# Shaping a nanobody against a DUF6894 protein

The target is a DUF6894 domain-containing protein from Microvirga, possibly one domain of it. Its site spans a helix, neighbouring strands and an acidic loop.

Target sequence: MAHCYFDVLNGKQVMRDDEGSEFDSLDTAVQGVARSAAEIGTDRLAKSDTSHVVIVVRDEQDQRACTVTASMKIDWHDQSPQTYHLWSA

Starting nanobody: EVQLVESGGGLVQPGGSLRLSCAASGYTGFFAYMGWYRQAPGKGREFVAAISLVGSTNYADSVKGRFTISRDNSKNTVYLQMNSLRAEDTAVYYCAARKLTDSRRDYWGQGTQVTVSS

A model of the two together, with the target as the first chain:
Amino acid sequence: MAHCYFDVLNGKQVMRDDEGSEFDSLDTAVQGVARSAAEIGTDRLAKSDTSHVVIVVRDEQDQRACTVTASMKIDWHDQSPQTYHLWSA
Amino acid sequence: EVQLVESGGGLVQPGGSLRLSCAASGYTGFFAYMGWYRQAPGKGREFVAAISLVGSTNYADSVKGRFTISRDNSKNTVYLQMNSLRAEDTAVYYCAARKLTDSRRDYWGQGTQVTVSS
Repeated sequence: MAHCYFDVLNGKQVMRDDEGSEFDSLDTAVQGVARSAAEIGTDRLAKSDTSHVVIVVRDEQDQRACTVTASMKIDWHDQSPQTYHLWSA
Repeated sequence: EVQLVESGGGLVQPGGSLRLSCAASGYTGFFAYMGWYRQAPGKGREFVAAISLVGSTNYADSVKGRFTISRDNSKNTVYLQMNSLRAEDTAVYYCAARKLTDSRRDYWGQGTQVTVSS
């Protein structure tokens, strides 16, 4: 059993988790958070060409156990009238 | 155990407005998503709007421009401002939420009735 805290970084804002939650293990908690970060990041990408979601996992000693980062970017390469994707797409 | 409680439903005339609220209790962490679904008599439950923990919003086409979703993360509360209501908006509105730490489960409220009628 692990008691973990999840702080969410949103640009310059930090949403601190002051109460935390219990999990079977740190790994279970981290995997769940990673999936959520990816989902949120994908939704942001639908509205913008970039997304960046950062969640810090803290342990009971207020130490950072790990940081989950989901970063995605679309780089459009539209520079000529007959532009097409090289190499396979 | 997570409990979601909706409020703010009622009877309103076409063109009117209502504001729905949904507060979560029994959970002190963050929700990755909070949102609203609705179910009209004889129909399946349909998506209305959702808002992520970082403020990204999505709306069903039928409500875009008329409904606005927002949330207060410090209270684990989500709101739906419904303007320019129409008869086809009549439904039971359900609050839904997904924990930041467990994307395998959605939680649902008991629903609040919205009736748009002359």

All structures and binding outcomes here are computed predictions, and none has been measured. Numbering runs sequentially along each chain, not by an antibody scheme. Each round makes substitutions in the baseline, the best binder so far.

## CDR3 and the target helix

Q: Do methionine in place of Phe30, isoleucine in place of Ala32, aspartate in place of Tyr33 and glutamate in place of Arg98 impair binding?

A: Yes, predicted binding is severely impaired. In the baseline, Tyr33 hydrogen-bonds to target Asp43 and Arg98 forms a salt bridge with target Glu39. The variant cannot be placed reliably, perhaps because its new acids repel those partners.

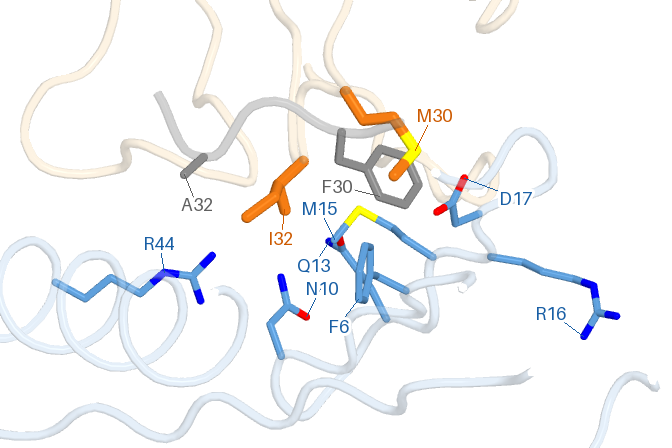
Methionine in place of Phe30 and isoleucine in place of Ala32, with old side chains gray, new ones orange and target residues, including Met15 and Asp17, blue. Dashes in these pictures mark polar contacts in a single prediction; the text follows the consensus of the predictions, so the two can differ.

Q: How would you describe the impact of histidine in place of Thr101?

A: Negligible, the prediction suggests. Both side chains rest against target Phe6 and Phe23, and histidine trades target Val33 for Ser21, apparently an even exchange. Threonine stays.

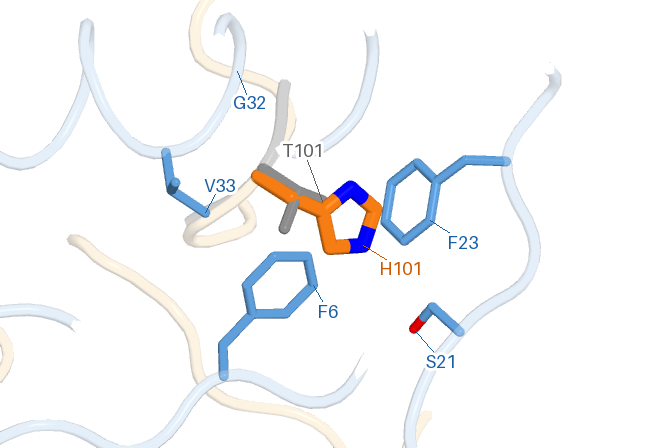
Histidine in place of Thr101, with target Phe6, Ser21 and Phe23.

Q: How does a variant with histidine in place of both Arg98 and Leu100, and asparagine in place of Thr101, compare with the baseline?

A: It is predicted to bind far more weakly, with no dependable pose. The original residues pair with target Glu39 and cover its Ile55, Phe6 and Phe23, a greasy patch that probably suits the more polar combination poorly.

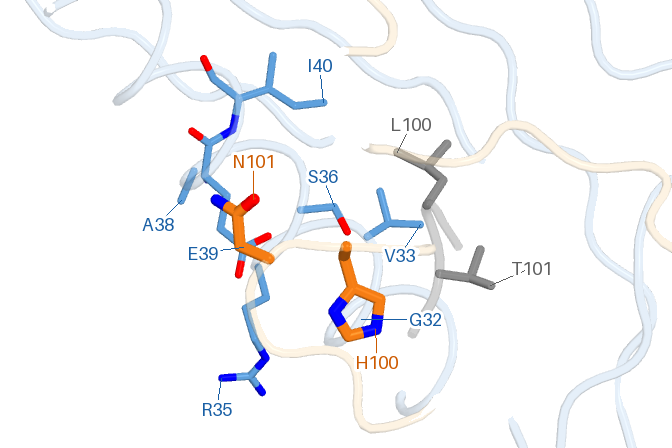
Histidine in place of Leu100 and asparagine in place of Thr101, overlaid on the earlier pose near target Val33 and Ser36.

## CDR1 and CDR2

Q: Do arginine in place of Thr28, leucine in place of Val54 and aspartate in place of Ser56 impair binding?

A: No, they greatly improve predicted binding, and all enter the baseline. Asp56 forms a salt bridge with target Arg44, which serine only grazes. Leu54 keeps valine's contacts and also reaches target Val53, while Arg28, like threonine, lies against target Glu19. Charge pairing and fuller packing plausibly help, though their shares cannot be separated.

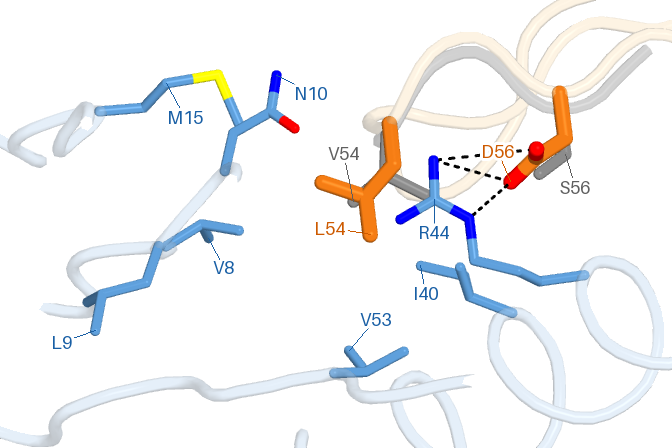
Leucine in place of Val54 and aspartate in place of Ser56, with target Ile40, Arg44 and Val53.

Q: What is the impact of threonine in place of Arg28, leucine in place of Phe30, valine in place of Leu54 and glycine in place of Asp56?

A: Strongly negative, as modelled. The binder shifts, carrying residue 30 to target Glu39 and Ile40, and residue 54 to target Phe6, Phe23 and Val33. The lost salt bridge to target Arg44 may be one anchor of the baseline pose.

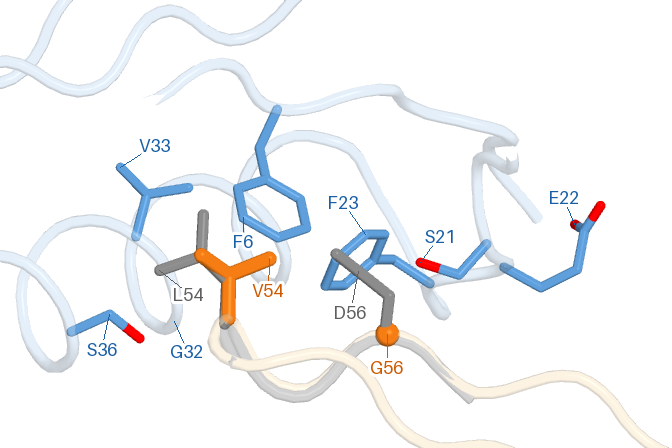
Valine in place of Leu54 and glycine in place of Asp56, with the old binder overlaid on the new pose near target Phe6 and Phe23.

Q: How does the binder fare with tryptophan in place of both Tyr27 and Arg28, and phenylalanine in place of Leu53?

A: It is expected to bind far more weakly than the baseline. The contacts do not explain this: residue 27 stays peripheral, residue 28 still meets target Glu19, and residue 53 still covers target Val8 and Met15.

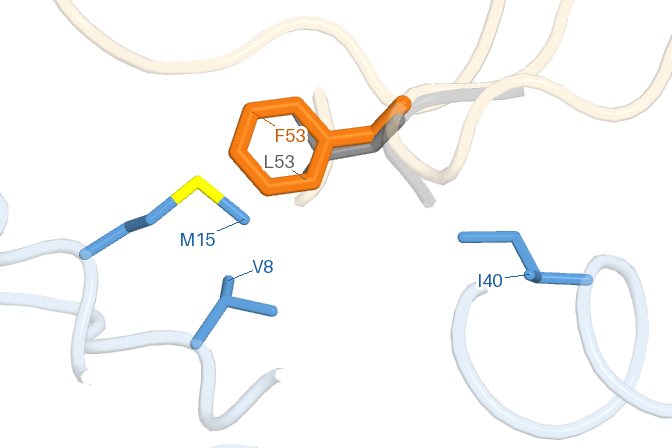
Phenylalanine in place of Leu53, with target Val8, Met15 and Ile40.

## Binder Tyr33 and the surrounding loops

Q: Do leucine in place of Tyr33, asparagine in place of Leu100, methionine in place of Thr101 and tyrosine in place of Arg104 impair binding?

A: Yes, computed binding falls sharply, and no trustworthy pose emerges. Leucine cannot reproduce tyrosine's hydrogen bonds to the target helix, and asparagine is a polar match for target Ile55. These costs may outweigh any relief of repulsion between Arg104 and target Arg35.

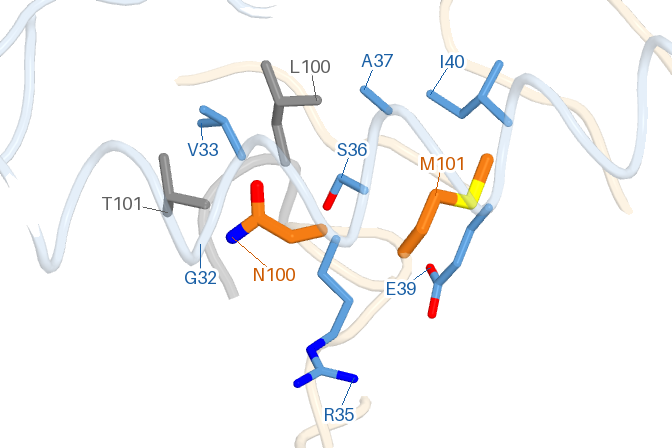
Asparagine in place of Leu100 and methionine in place of Thr101, overlaid on the earlier pose near target Val33 and Ser36.

Q: How would you describe the impact of leucine in place of Phe30, isoleucine in place of Tyr33, arginine in place of Ser52 and glutamine in place of Asn58?

A: Very negative, by prediction, with the binder's placement left uncertain. Tyrosine's hydrogen-bonding hydroxyl is again removed, and arginine may be too bulky where the small Ser52 meets target Ile40.

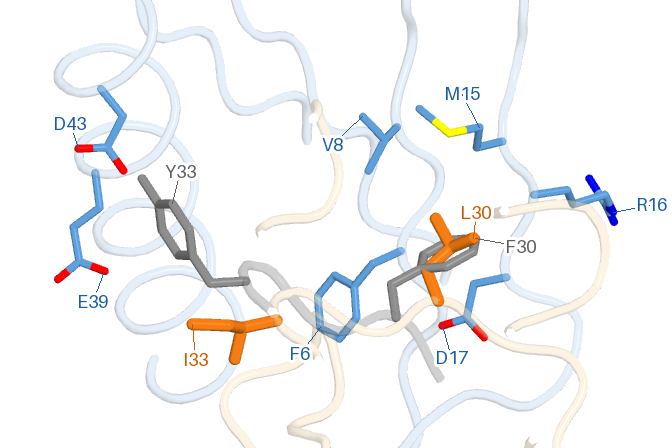
Leucine in place of Phe30 and isoleucine in place of Tyr33, with target Met15, Glu39 and Asp43.

Q: How does a variant with leucine in place of both Gly26 and Phe30, isoleucine in place of Leu100 and valine in place of Ser103 compare with the baseline?

A: It is predicted to bind more tightly and becomes the baseline. Ile100 keeps the backbone hydrogen bond to target Ser36 and adds packing against target Val8 and Ser36. Val103 gives up a hydrogen bond to target Arg35 but covers more of the helix. Leu26 hardly reaches the target, and Leu30 touches less than phenylalanine, so the gain may come from CDR3, although this round cannot isolate it.

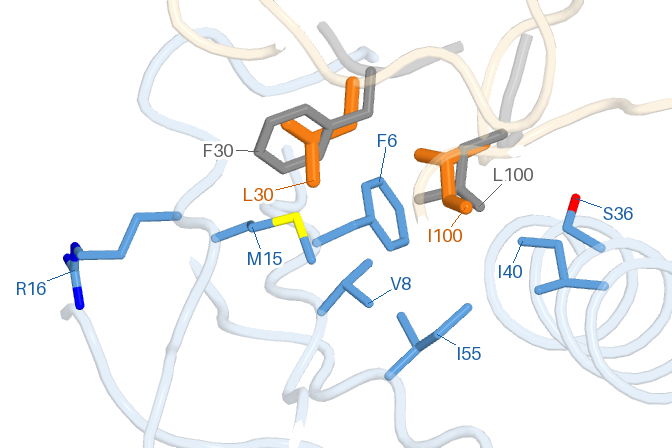
Isoleucine in place of Leu100 and leucine in place of Phe30, with target Val8, Met15 and Ile55.

Q: Do serine in place of Tyr33, phenylalanine in place of Leu54 and glutamine in place of Asp56 impair binding?

A: Yes, modelled binding is greatly impaired. Serine loses tyrosine's hydrogen bonds and packing along the helix, and glutamine loses the salt bridge to target Arg44. Phe54 spreads onto target Val8, Gln13 and Met15, apparently without compensating.

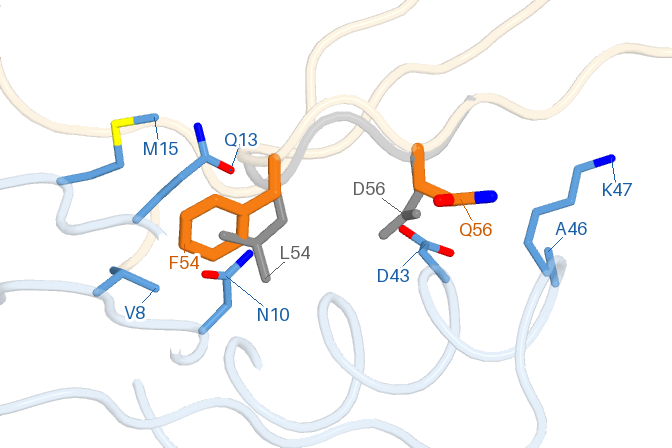
Phenylalanine in place of Leu54 and glutamine in place of Asp56, with target Asn10, Met15, Asp43 and Lys47.

## Binder position 100 and its neighbours

Q: What is the impact of serine in place of Arg28, threonine in place of Leu30, lysine in place of Arg98 and leucine in place of Ile100?

A: Negative, according to the prediction. Lys98 keeps the positive charge but not the salt bridge to target Glu39. Thr30 leaves target Val8 and Met15, and Leu100 exchanges target Val8 and Ile55 for Phe6. Any of these could contribute.

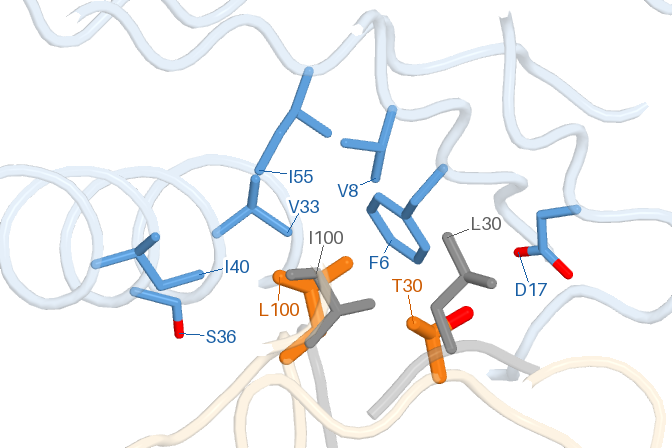
Leucine in place of Ile100 and threonine in place of Leu30, with target Phe6, Val8, Asp17 and Ile55.

Q: How does the binder fare with phenylalanine in place of Ile100?

A: It is computed to bind far more weakly than the baseline. The ring keeps isoleucine's contacts and adds target Ile40, while binder Val103 loses touch with target Glu39. Contacts alone hardly explain so large a drop, but the ring may be too bulky for a space that accepts leucine and isoleucine.

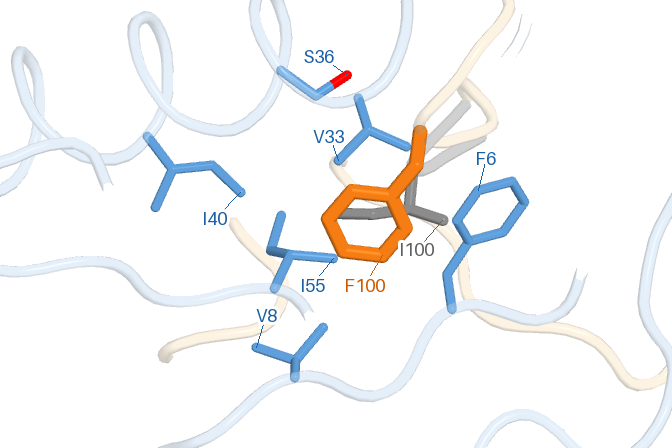
Phenylalanine in place of Ile100, with target Val8, Ser36, Ile40 and Ile55.

Q: Do asparagine in place of Arg28, glycine in place of Arg98 and proline in place of Ile100 impair binding?

A: Yes, predicted binding suffers badly, and the variant finds no convincing pose. Glycine cannot pair with target Glu39. Proline restricts the backbone and lacks an amide hydrogen, which may disturb the hydrogen bond to target Ser36.

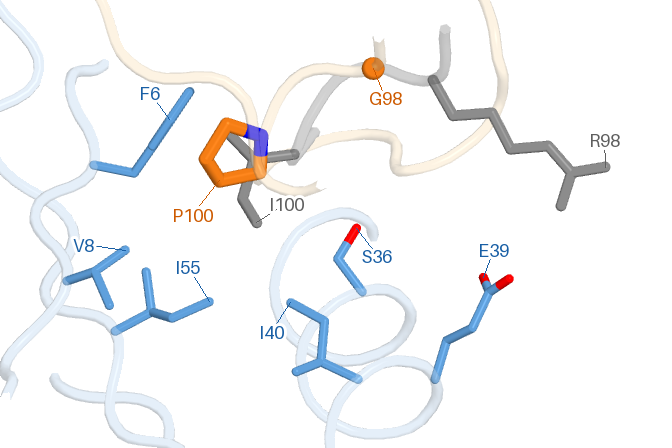
Proline in place of Ile100 and glycine in place of Arg98, with target Ser36, Glu39 and Ile55.

## The target's acidic loop and aromatic patch

Q: How would you describe the impact of proline in place of Arg28, phenylalanine in place of Tyr33 and glutamine in place of Asp102?

A: Strongly negative, as computed. Phe33 keeps tyrosine's packing but loses its hydrogen bonds to target Asp43 and the helix backbone. Pro28 still meets the acidic loop and Gln102 stays marginal, while binder Val103 and Arg104 lose helix contacts. The missing hydroxyl is a plausible cause, though it is not tested alone.

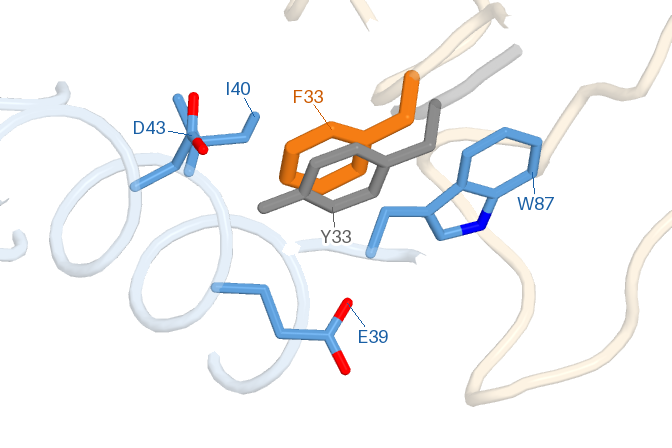
Phenylalanine in place of Tyr33, with target Glu39, Ile40 and Asp43.

Q: How does a variant with glutamine in place of Gly29 compare with the baseline?

A: It is expected to bind more weakly. Both residues only brush the area around target Glu19, so contacts offer little explanation. Glycine may permit a CDR1 shape that glutamine disfavours.

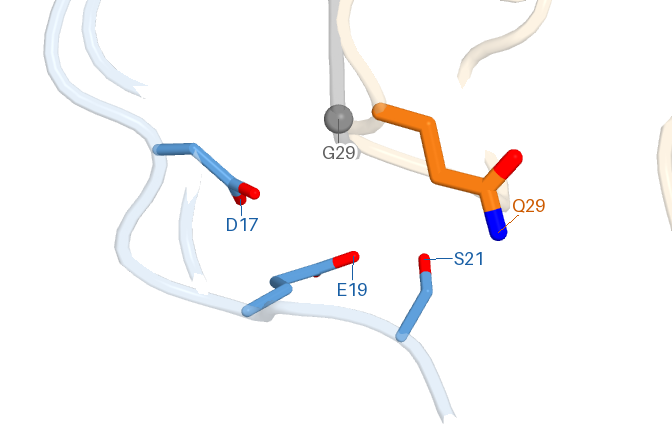
Glutamine in place of Gly29, with target Asp17, Glu19 and Ser21.

Q: Does histidine in place of Thr101 impair binding of the present baseline?

A: No, it improves predicted binding and is carried forward. Histidine retains target Phe6 and Phe23 and adds Ser21. Elsewhere, binder Arg28 gains a backbone hydrogen bond with target Asp18 and Leu30 reaches target Arg16, though Ile100 loses packing against target Ser36. The same substitution is neutral in the second round, so its value seems to depend on the surrounding residues.

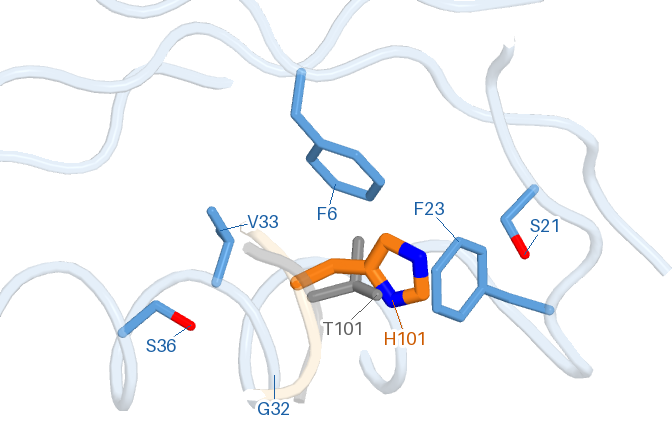
Histidine in place of Thr101, with target Phe6, Ser21, Phe23 and Val33.

Q: What is the impact of asparagine in place of Arg28?

A: Negative, the prediction indicates. Asparagine keeps the backbone hydrogen bond to target Glu19 but loses the one with Asp18, along with packing against both. Arginine's length and positive charge probably suit this acidic loop better.

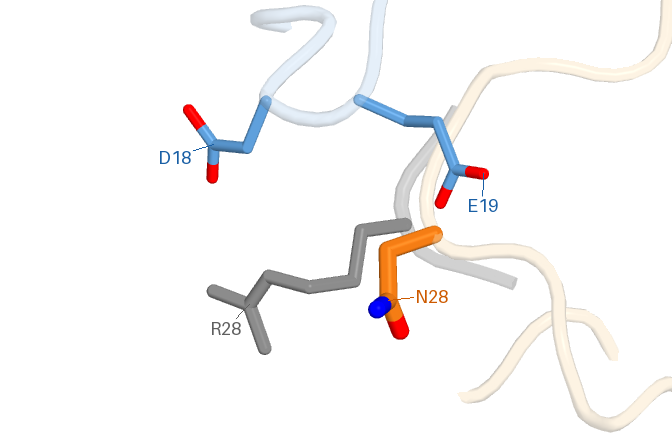
Asparagine in place of Arg28, with target Asp18 and Glu19.

Q: How does the binder fare with serine in place of Arg28, leucine in place of Asp56 and aspartate in place of Arg104?

A: It is predicted to bind far more weakly than the baseline. Asp104 turns a like-charge encounter with target Arg35 into a salt bridge. However, Leu56 forfeits the bridge to target Arg44, and Ser28 loses target Asp18 while hydrogen-bonding to Glu19. The losses appear to outweigh any gain.

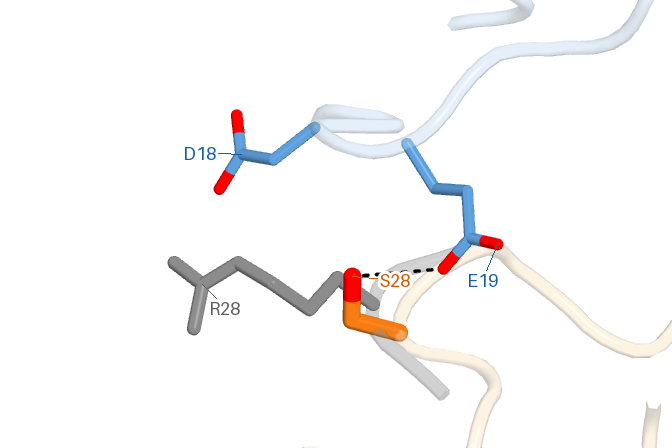
Serine in place of Arg28, with target Asp18 and Glu19.

## The whole interface

The best design comes from the sixteenth round and is predicted to bind far better than the start, with a confidently modelled interface. It carries forward Leu26, Arg28, Leu30, Leu54, Asp56, Ile100, His101 and Val103.

Final nanobody: EVQLVESGGGLVQPGGSLRLSCAASLYRGLFAYMGWYRQAPGKGREFVAAISLLGDTNYADSVKGRFTISRDNSKNTVYLQMNSLRAEDTAVYYCAARKIHDVRRDYWGQGTQVTVSS

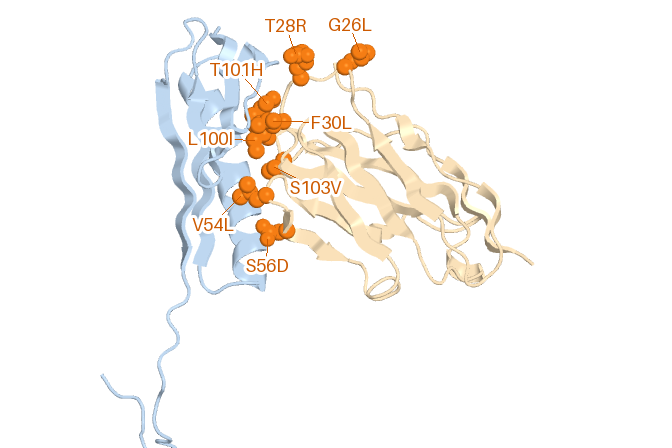
The final complex, with the target pale blue, the binder pale orange and side chains that differ from the start as orange spheres.

The predictions favour a binder that combines hydrophobic packing with matched charges. Along the target helix, they favour Tyr33 for both packing and hydrogen bonds, Arg98 opposite target Glu39, and Asp56 opposite target Arg44. At the acidic loop, they prefer the binder's long, positive Arg28 followed by Gly29.

Medium-sized aliphatic side chains suit binder positions 30, 53, 54 and 100, which together cover target Val8, Met15, Ile40 and Ile55. In this setting, His101 fits against target Phe6 and Phe23, and Val103 lies along the helix.

Single substitutions argue against phenylalanine at binder position 100, glutamine at 29 and asparagine at 28. Combined substitutions suggest, less directly, avoiding the loss of Tyr33 or either salt bridge, and keeping polar residues and proline out of position 100. Extra contact from a larger side chain does not by itself mean better predicted binding.